# Mutational analysis of a minibinder against FliT

The target is the flagellar protein FliT from Gammaproteobacteria.

Target sequence: MNASTGWEPQIKQFRLLSMEMLELAQAGEWETVTEWEVKRRVLLDELFQAPLPVEFAPLLKDAVEITLANDAQVQELARTEMNKLSDKLRALRQGRRALSAYHDS

Starting binder sequence: MAKKKKKEPESEEEVQEFLRRIRRAFKRYAKKRILLLFRLNYLIILEKALKGGDDGEDAEEEARRFLEKAFKKIEEPE

Modelled complex:
Amino acid sequence: MNASTGWEPQIKQFRLLSMEMLELAQAGEWETVTEWEVKRRVLLDELFQAPLPVEFAPLLKDAVEITLANDAQVQELARTEMNKLSDKLRALRQGRRALSAYHDS
Amino acid sequence: MAKKKKKEPESEEEVQEFLRRIRRAFKRYAKKRILLLFRLNYLIILEKALKGGDDGEDAEEEARRFLEKAFKKIEEPE
């Protein structure tokens, strides 16, 4: 029953979470990025429970535009990191097999 | 009485339609992004365990259990 938590603080919190997610991704803190994504999704669902007053539409539009731009960067960073980890995991598994088999060939 | 930046007369209906489109698009992209993030965290868990000397099978089981829990949380209820 969040009859009136205040639209402006909630929209600003949504925007802040989006900006923080990009900073966390750039720092390599992927567990925290994932936690923030879940938190932001909950906040977005709460924001959409009631009709948005027209006076807050520009604020929400700005927050969404920033979020979409930031999320594109986060997604690219995540893909790059996944590729790096996949290569590392292949090397780790090859190394363990080579040691077991007394690599030779 | 021209006052402040005022949206057009049908802005309220346009705002609500805009919100519905944004929610639908964001939900679709968020689902894909959450899945990507879960897979990334799976790889991070596995790499840490393998570097720590853990048996790869135990580490993979733990990481797989994480994925199963995560997928259940994001499945749509029926």

None of these binders has been made or assayed, so all structures and effects on binding are predictions.

## 1. Ala30→Ser

Ala30→Ser, in the binder's first helix, ranks far higher than the starting design. Alanine only grazes target Glu37, whereas serine hydrogen-bonds to target Glu37 and Arg41 and packs against the latter. A small hydroxyl probably suits this charged patch because it can both donate and accept hydrogen bonds. Binder Lys27 also gains a salt bridge to target Asp45. This mutant becomes the best design so far.

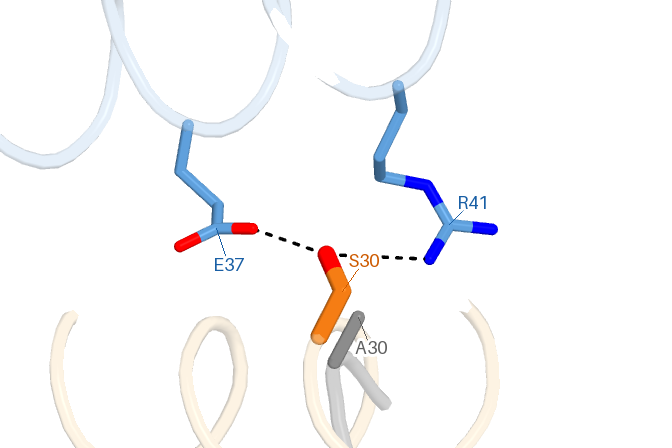
Ala30→Ser beside target Glu37 and Arg41, with the old side chain in gray, the new one in orange and target residues in blue. These views use one predicted model apiece and draw its polar contacts as dashes; only those that persist from model to model count as bonds in the text.

## 2. Arg23→Tyr + Leu40→Val

Arg23→Tyr + Leu40→Val is predicted to impair binding severely and is not kept. In the best design so far, binder Arg23 pairs with target Asp45 and rests on Phe48, while binder Leu40 lies among target Trp30, Ala78, Glu81 and Met82. Valine may be too short to fill that site, but the mutant has no reliable model and neither mutation is isolated.

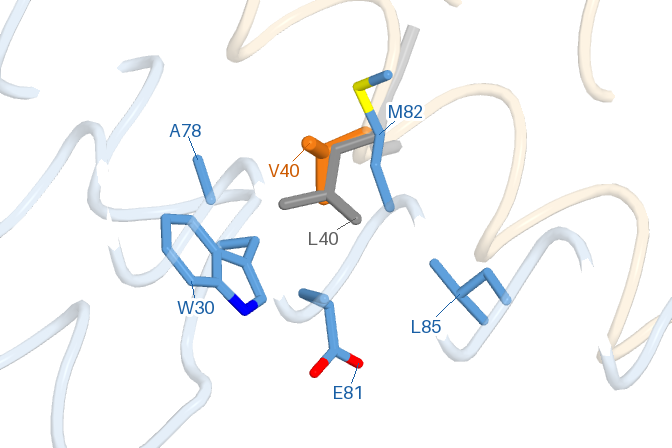
Leu40→Val with target Trp30, Ala78, Glu81, Met82 and Leu85.

## 3. Arg23→Asn + Ser30→Lys + Leu36→Val + Ile44→Val

The combination Arg23→Asn + Ser30→Lys + Leu36→Val + Ile44→Val is greatly inferior by the score and is discarded. It removes the binder's salt bridge to target Asp45 and replaces the serine hydroxyl with a long cation near target Arg41. It also shortens binder Leu36, which lies on target Gln75, Ala78 and Met82, and binder Ile44, which lies on target Trp30 and Leu85. Any of these could contribute, since the mutant cannot be placed with confidence.

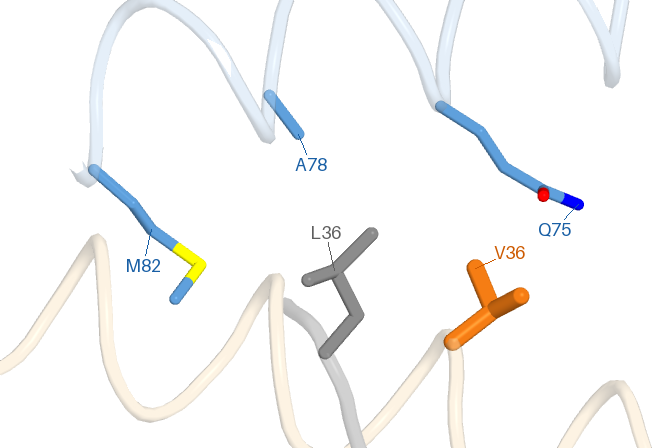
Leu36→Val with target Gln75, Ala78 and Met82.

## 4. Leu19→Lys + Arg39→Thr + Leu43→Met + Glu47→Ile

Together, Leu19→Lys + Arg39→Thr + Leu43→Met + Glu47→Ile are predicted to destabilize the complex strongly, and all are dropped. Binder Leu19 sits against target Phe48, Leu52 and Leu60, where burying a lysine would plausibly be costly. Binder Arg39, Leu43 and Glu47 between them cover target Met82, Leu85 and Leu89. No dependable bound structure emerges to show which mutation matters most.

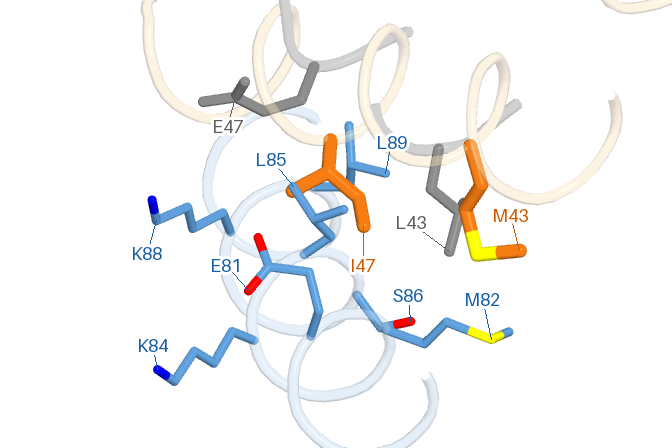
Leu43→Met + Glu47→Ile laid onto the earlier design's pose, with target residues including Met82, Leu85 and Leu89.

## 5. Leu37→Phe

Leu37→Phe ranks far lower, so leucine stays. In the middle of the binder's interface helix, this leucine fits against target Trp30, Val33 and Thr34. Phenylalanine is also hydrophobic, but its rigid ring may be too large for the space. This is an inference from the leucine contacts, as the mutant's position on the target is uncertain.

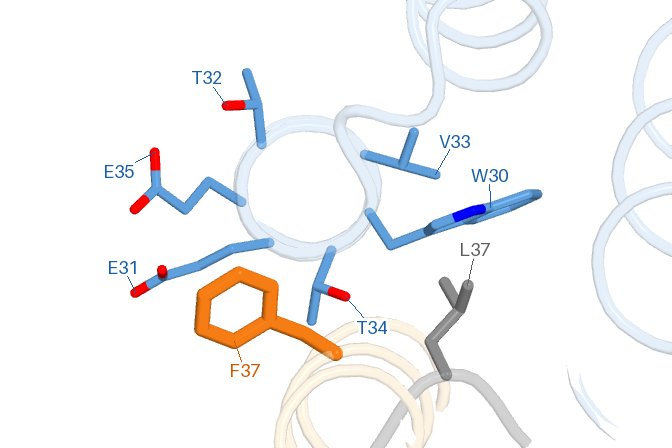
Leu37→Phe laid onto the earlier design's pose, with target residues including Trp30, Val33 and Thr34.

## 6. Lys27→Met

Lys27→Met is predicted to improve binding and is carried forward. Binder Lys27 forms a salt bridge with target Asp45 but holds its charge close to target Arg41. Methionine keeps the backbone hydrogen bond to that arginine and packs against it and target Leu44. The added packing, perhaps helped by relief of repulsion, appears to outweigh the lost salt bridge.

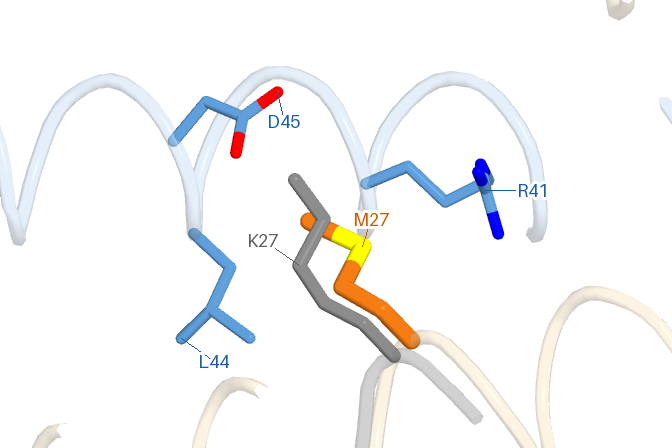
Lys27→Met with target Arg41, Leu44 and Asp45.

## 7. Met27→Asp + Ile74→Val

With Met27→Asp + Ile74→Val, the design is far inferior by the score, and neither mutation is retained. Aspartate is probably too short to reproduce methionine's packing on target Arg41 and Leu44, and it brings negative charge near target Asp45. Binder Ile74, in the second helix, has no consistent target contact, although shortening it could affect the binder's fold. The mutant yields no trustworthy complex to separate these possibilities.

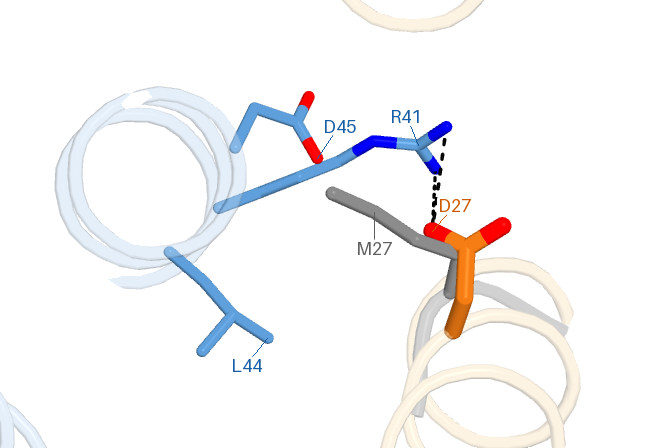
Met27→Asp with target Arg41, Leu44 and Asp45.

## 8. Leu40→Tyr

Leu40→Tyr ranks lower than the best design so far and is set aside. Tyrosine preserves leucine's contacts with target Trp30, Ala78, Glu81 and Met82, reaches Leu85 and hydrogen-bonds to Trp30. These extra contacts do not explain the decline. The site may simply fit leucine's size and shape better.

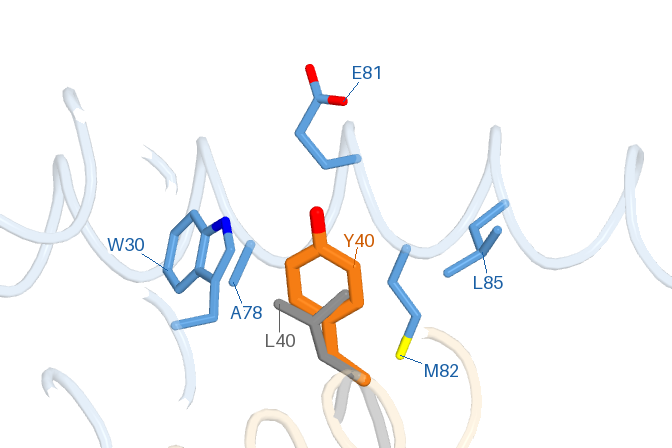
Leu40→Tyr with target Trp30, Ala78, Glu81, Met82 and Leu85.

## 9. Leu37→Phe

Repeated in the binder carrying Met27, Leu37→Phe is predicted to destabilize the complex greatly and is again rejected. Once more, no reliable bound arrangement is found. The agreement between backgrounds supports the idea that the space beside target Trp30, Val33 and Thr34 has little room for a ring.

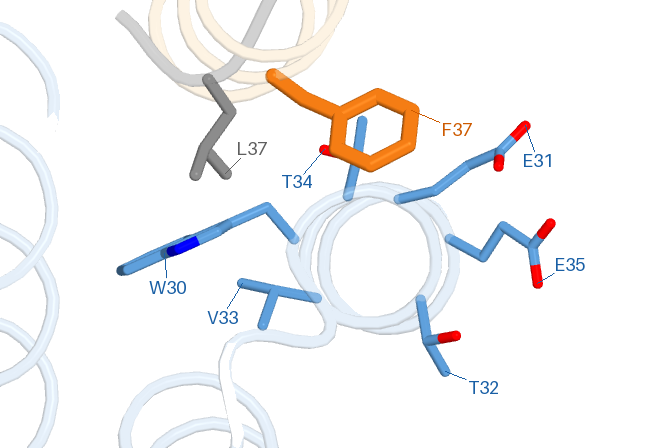
Leu37→Phe laid onto the earlier design's pose, with target residues 30 to 35, including Trp30 and Thr34.

## 10. Lys5→Leu

Lys5→Leu is predicted to impair binding and is not adopted. Neither side chain, in the binder's N-terminal loop, makes lasting contact with the target. The binder nevertheless shifts, so that its Arg23 and Met27 leave target Leu44 and its Ser30 stops packing on target Arg41. These losses may account for the decline, but the contacts do not show why the shift occurs.

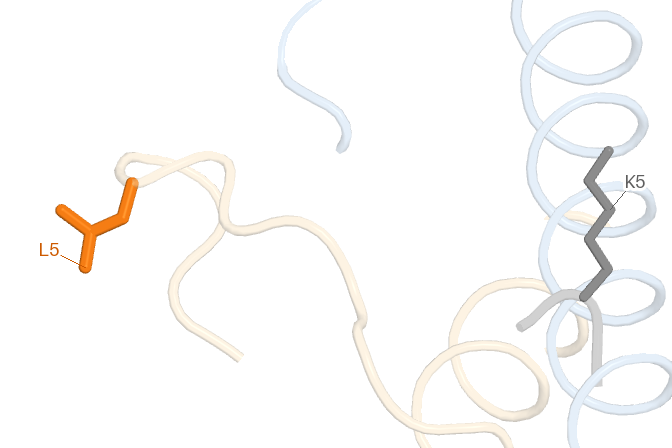
Lys5→Leu with the old binder laid onto the new pose and no target residue close enough to draw.

## 11. Ile44→Arg

Ile44→Arg leaves the ranking essentially unchanged, and isoleucine remains for now. Both binder side chains pack on target Trp30, and arginine adds contact with target Leu85 and a hydrogen bond to the backbone of Gly28. Its aliphatic stem can apparently stand in for isoleucine, without net gain.

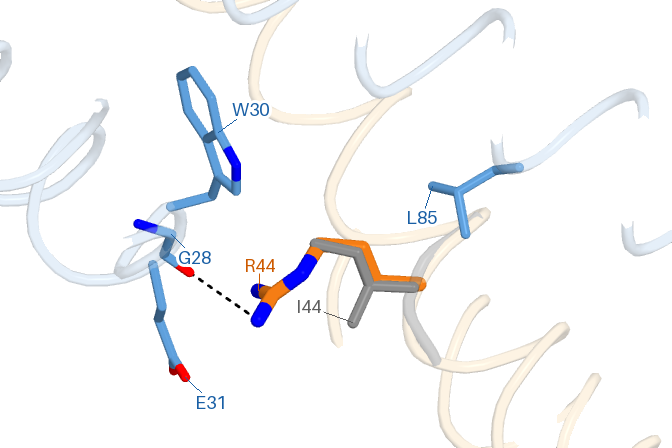
Ile44→Arg with target Gly28, Trp30, Glu31 and Leu85.

## 12. Arg33→Asn + Ile34→Leu + Ile44→Arg + Pro77→Leu

Arg33→Asn + Ile34→Leu + Ile44→Arg + Pro77→Leu is superior by the score and becomes the best design so far. Binder Arg33 forms salt bridges with target Glu37 and Asp71 but lies near the like charge of Arg40. Neutral asparagine hydrogen-bonds to target Glu37 and Gln75, while binder Tyr29 now engages target Leu68 and Asp71.

Binder Leu34 keeps isoleucine's contact with target Glu37, and binder Arg44 lies on target Trp30 and Leu85. Near the end of the second helix, binder Leu77 reaches target Arg41, which proline does not. Some contacts are lost, including that of binder Ile22 with target Val64. Since Ile44→Arg alone is neutral, the gain probably involves the other mutations, whose shares are unresolved.

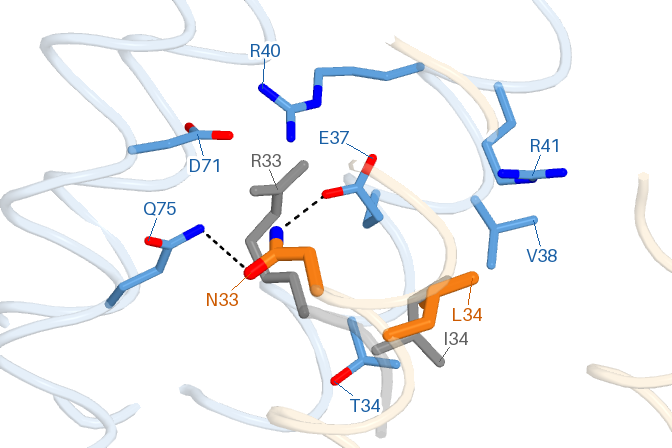
Arg33→Asn + Ile34→Leu with target residues including Glu37, Arg40, Asp71 and Gln75.

## 13. Glu47→Asn

Glu47→Asn is predicted to have little effect on binding and is not kept. Binder Glu47 lies across target Leu85 and Leu89. The shorter asparagine loses Leu89 but still touches Leu85 and hydrogen-bonds to its backbone, an exchange that seems roughly even.

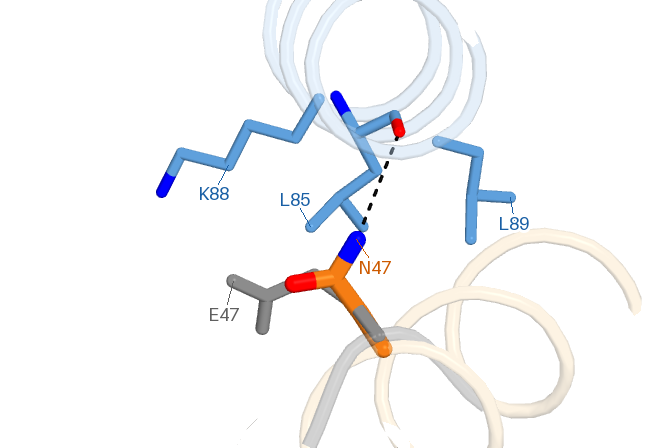
Glu47→Asn with target Leu85, Lys88 and Leu89.

## 14. Arg23→Tyr + Gly56→Glu

The pair Arg23→Tyr + Gly56→Glu is predicted to stabilize the complex, and both mutations are retained. Like arginine, binder Tyr23 packs on target Leu44 and Phe48, but it meets Asp45 through a hydrogen bond instead of a salt bridge. In the second helix, binder Glu56 forms a salt bridge with target Arg93, where glycine has no steady contact. Either mutation could supply the gain. That tyrosine is accommodated here makes Leu40→Val the likelier cause of the decline in mutant 2, although the backgrounds differ.

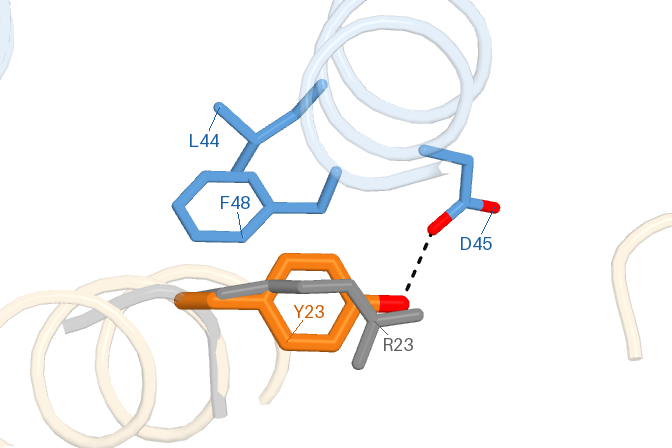
Arg23→Tyr with target Leu44, Asp45 and Phe48.

## 15. Pro9→Ile

Pro9→Ile ranks about level with the best design so far, which keeps its proline. This binder loop position makes no persistent target contact with either side chain. Nearby binder Glu12 loses its contact with target Val54, at no evident cost.

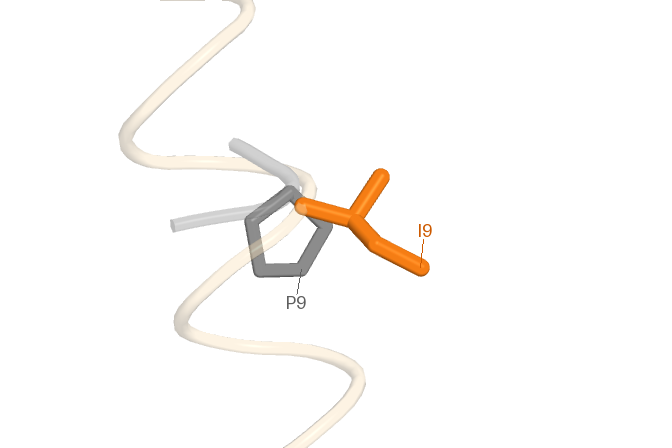
Pro9→Ile, with no target residue close enough to draw.

## 16. Glu12→Ile + Leu37→Ser

Glu12→Ile + Leu37→Ser is inferior by the score and is discarded. Binder Ile12 only brushes target Val54, on which glutamate packs. Binder Ser37 loses leucine's contact with target Trp30 and scarcely reaches Val33 and Thr34. An underfilled site at position 37 is the more plausible cause, though the mutations are not tested separately.

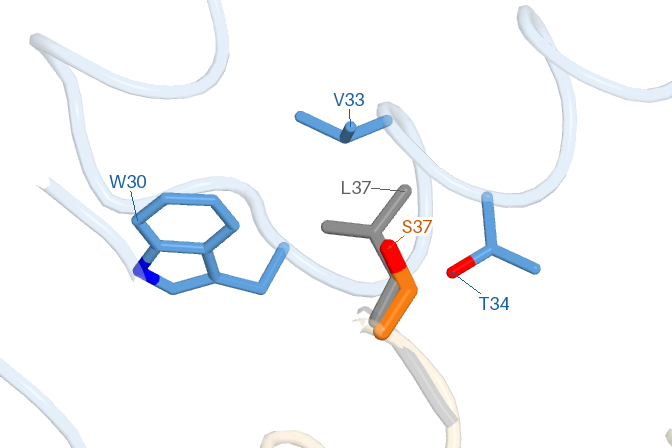
Leu37→Ser with target Trp30, Val33 and Thr34.

## 17. Asn41→Gln

By the score, Asn41→Gln is roughly equivalent to the best design so far, and asparagine is kept. Binder Asn41 hydrogen-bonds to target Thr34 and the Trp30 backbone, and packs on Trp30 and Glu31. The longer glutamine bonds to target Glu31 instead, while binder Tyr29 gains a hydrogen bond to target Gln75. Either amide seems able to find a partner here.

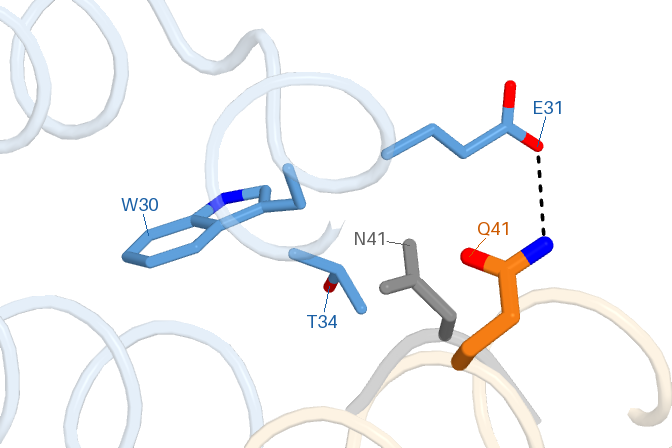
Asn41→Gln with target Trp30, Glu31 and Thr34.

## 18. Met27→Arg + Leu36→Glu + Arg39→Tyr

Met27→Arg + Leu36→Glu + Arg39→Tyr ranks higher and is carried forward. Binder Arg27 restores the salt bridge to target Asp45 and, like methionine, packs on target Arg41, despite their shared positive charge. Binder Glu36 gives up leucine's packing on target Gln75 and Ala78 and has only marginal contact with Met82, which binder Tyr39 covers as arginine does.

Elsewhere, binder Tyr29 bonds to target Gln75 and binder Leu34 reaches target Val38, while the hydrogen bond from binder Ser30 to target Arg41 is among the losses. With such mixed changes, no single mutation can be credited.

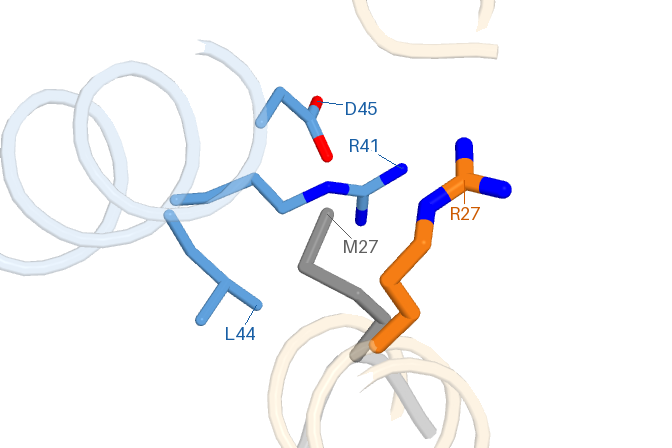
Met27→Arg with target Arg41, Leu44 and Asp45.

## The resulting design

Mutant 18 is the best design overall. It ranks far above the starting binder, and its interface is predicted with confidence. It carries Arg23→Tyr + Lys27→Arg + Ala30→Ser + Arg33→Asn + Ile34→Leu + Leu36→Glu + Arg39→Tyr + Ile44→Arg + Gly56→Glu + Pro77→Leu.

Final binder sequence: MAKKKKKEPESEEEVQEFLRRIYRAFRRYSKKNLLELFYLNYLRILEKALKGGDDEEDAEEEARRFLEKAFKKIEELE

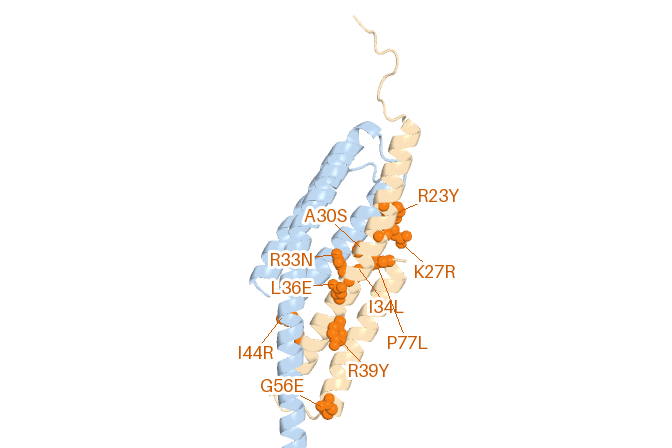
The whole final complex, with the target in pale blue, the binder in pale orange and side chains that differ from the start as orange spheres.

## What the predictions favor against FliT

The predictions favor a long helix with well-fitted hydrophobic side chains on either side of a polar center. Leucine is preferred at binder positions 37 and 40, around target Trp30. Rings rank lower at both, and smaller residues appear only in inferior combinations. At the other end, binder Leu19, Tyr23 and Phe26 cover the target surface that includes Leu44, Phe48 and Leu52.

At the center, around target Glu37, serine at binder position 30 gives the largest isolated gain. Asn33 and Tyr29 extend the hydrogen bonding to target Gln75 and Asp71, although neither is tested alone. Binder position 27 appears to need a long side chain that packs on target Arg41, such as methionine or arginine. The second helix contributes Glu56 and Glu60 opposite target Arg93, and Leu77 against target Arg41. Binder positions 41, 44 and 47 tolerate the polar alternatives tried singly.

The predictions argue against changing the size of Leu37 or Leu40 and, less certainly because they are tried only in combinations, against lysine at positions 19 or 30 and aspartate at 27. Added contacts do not by themselves raise a design's rank, and even a loop mutation away from the interface can disturb the modelled fit.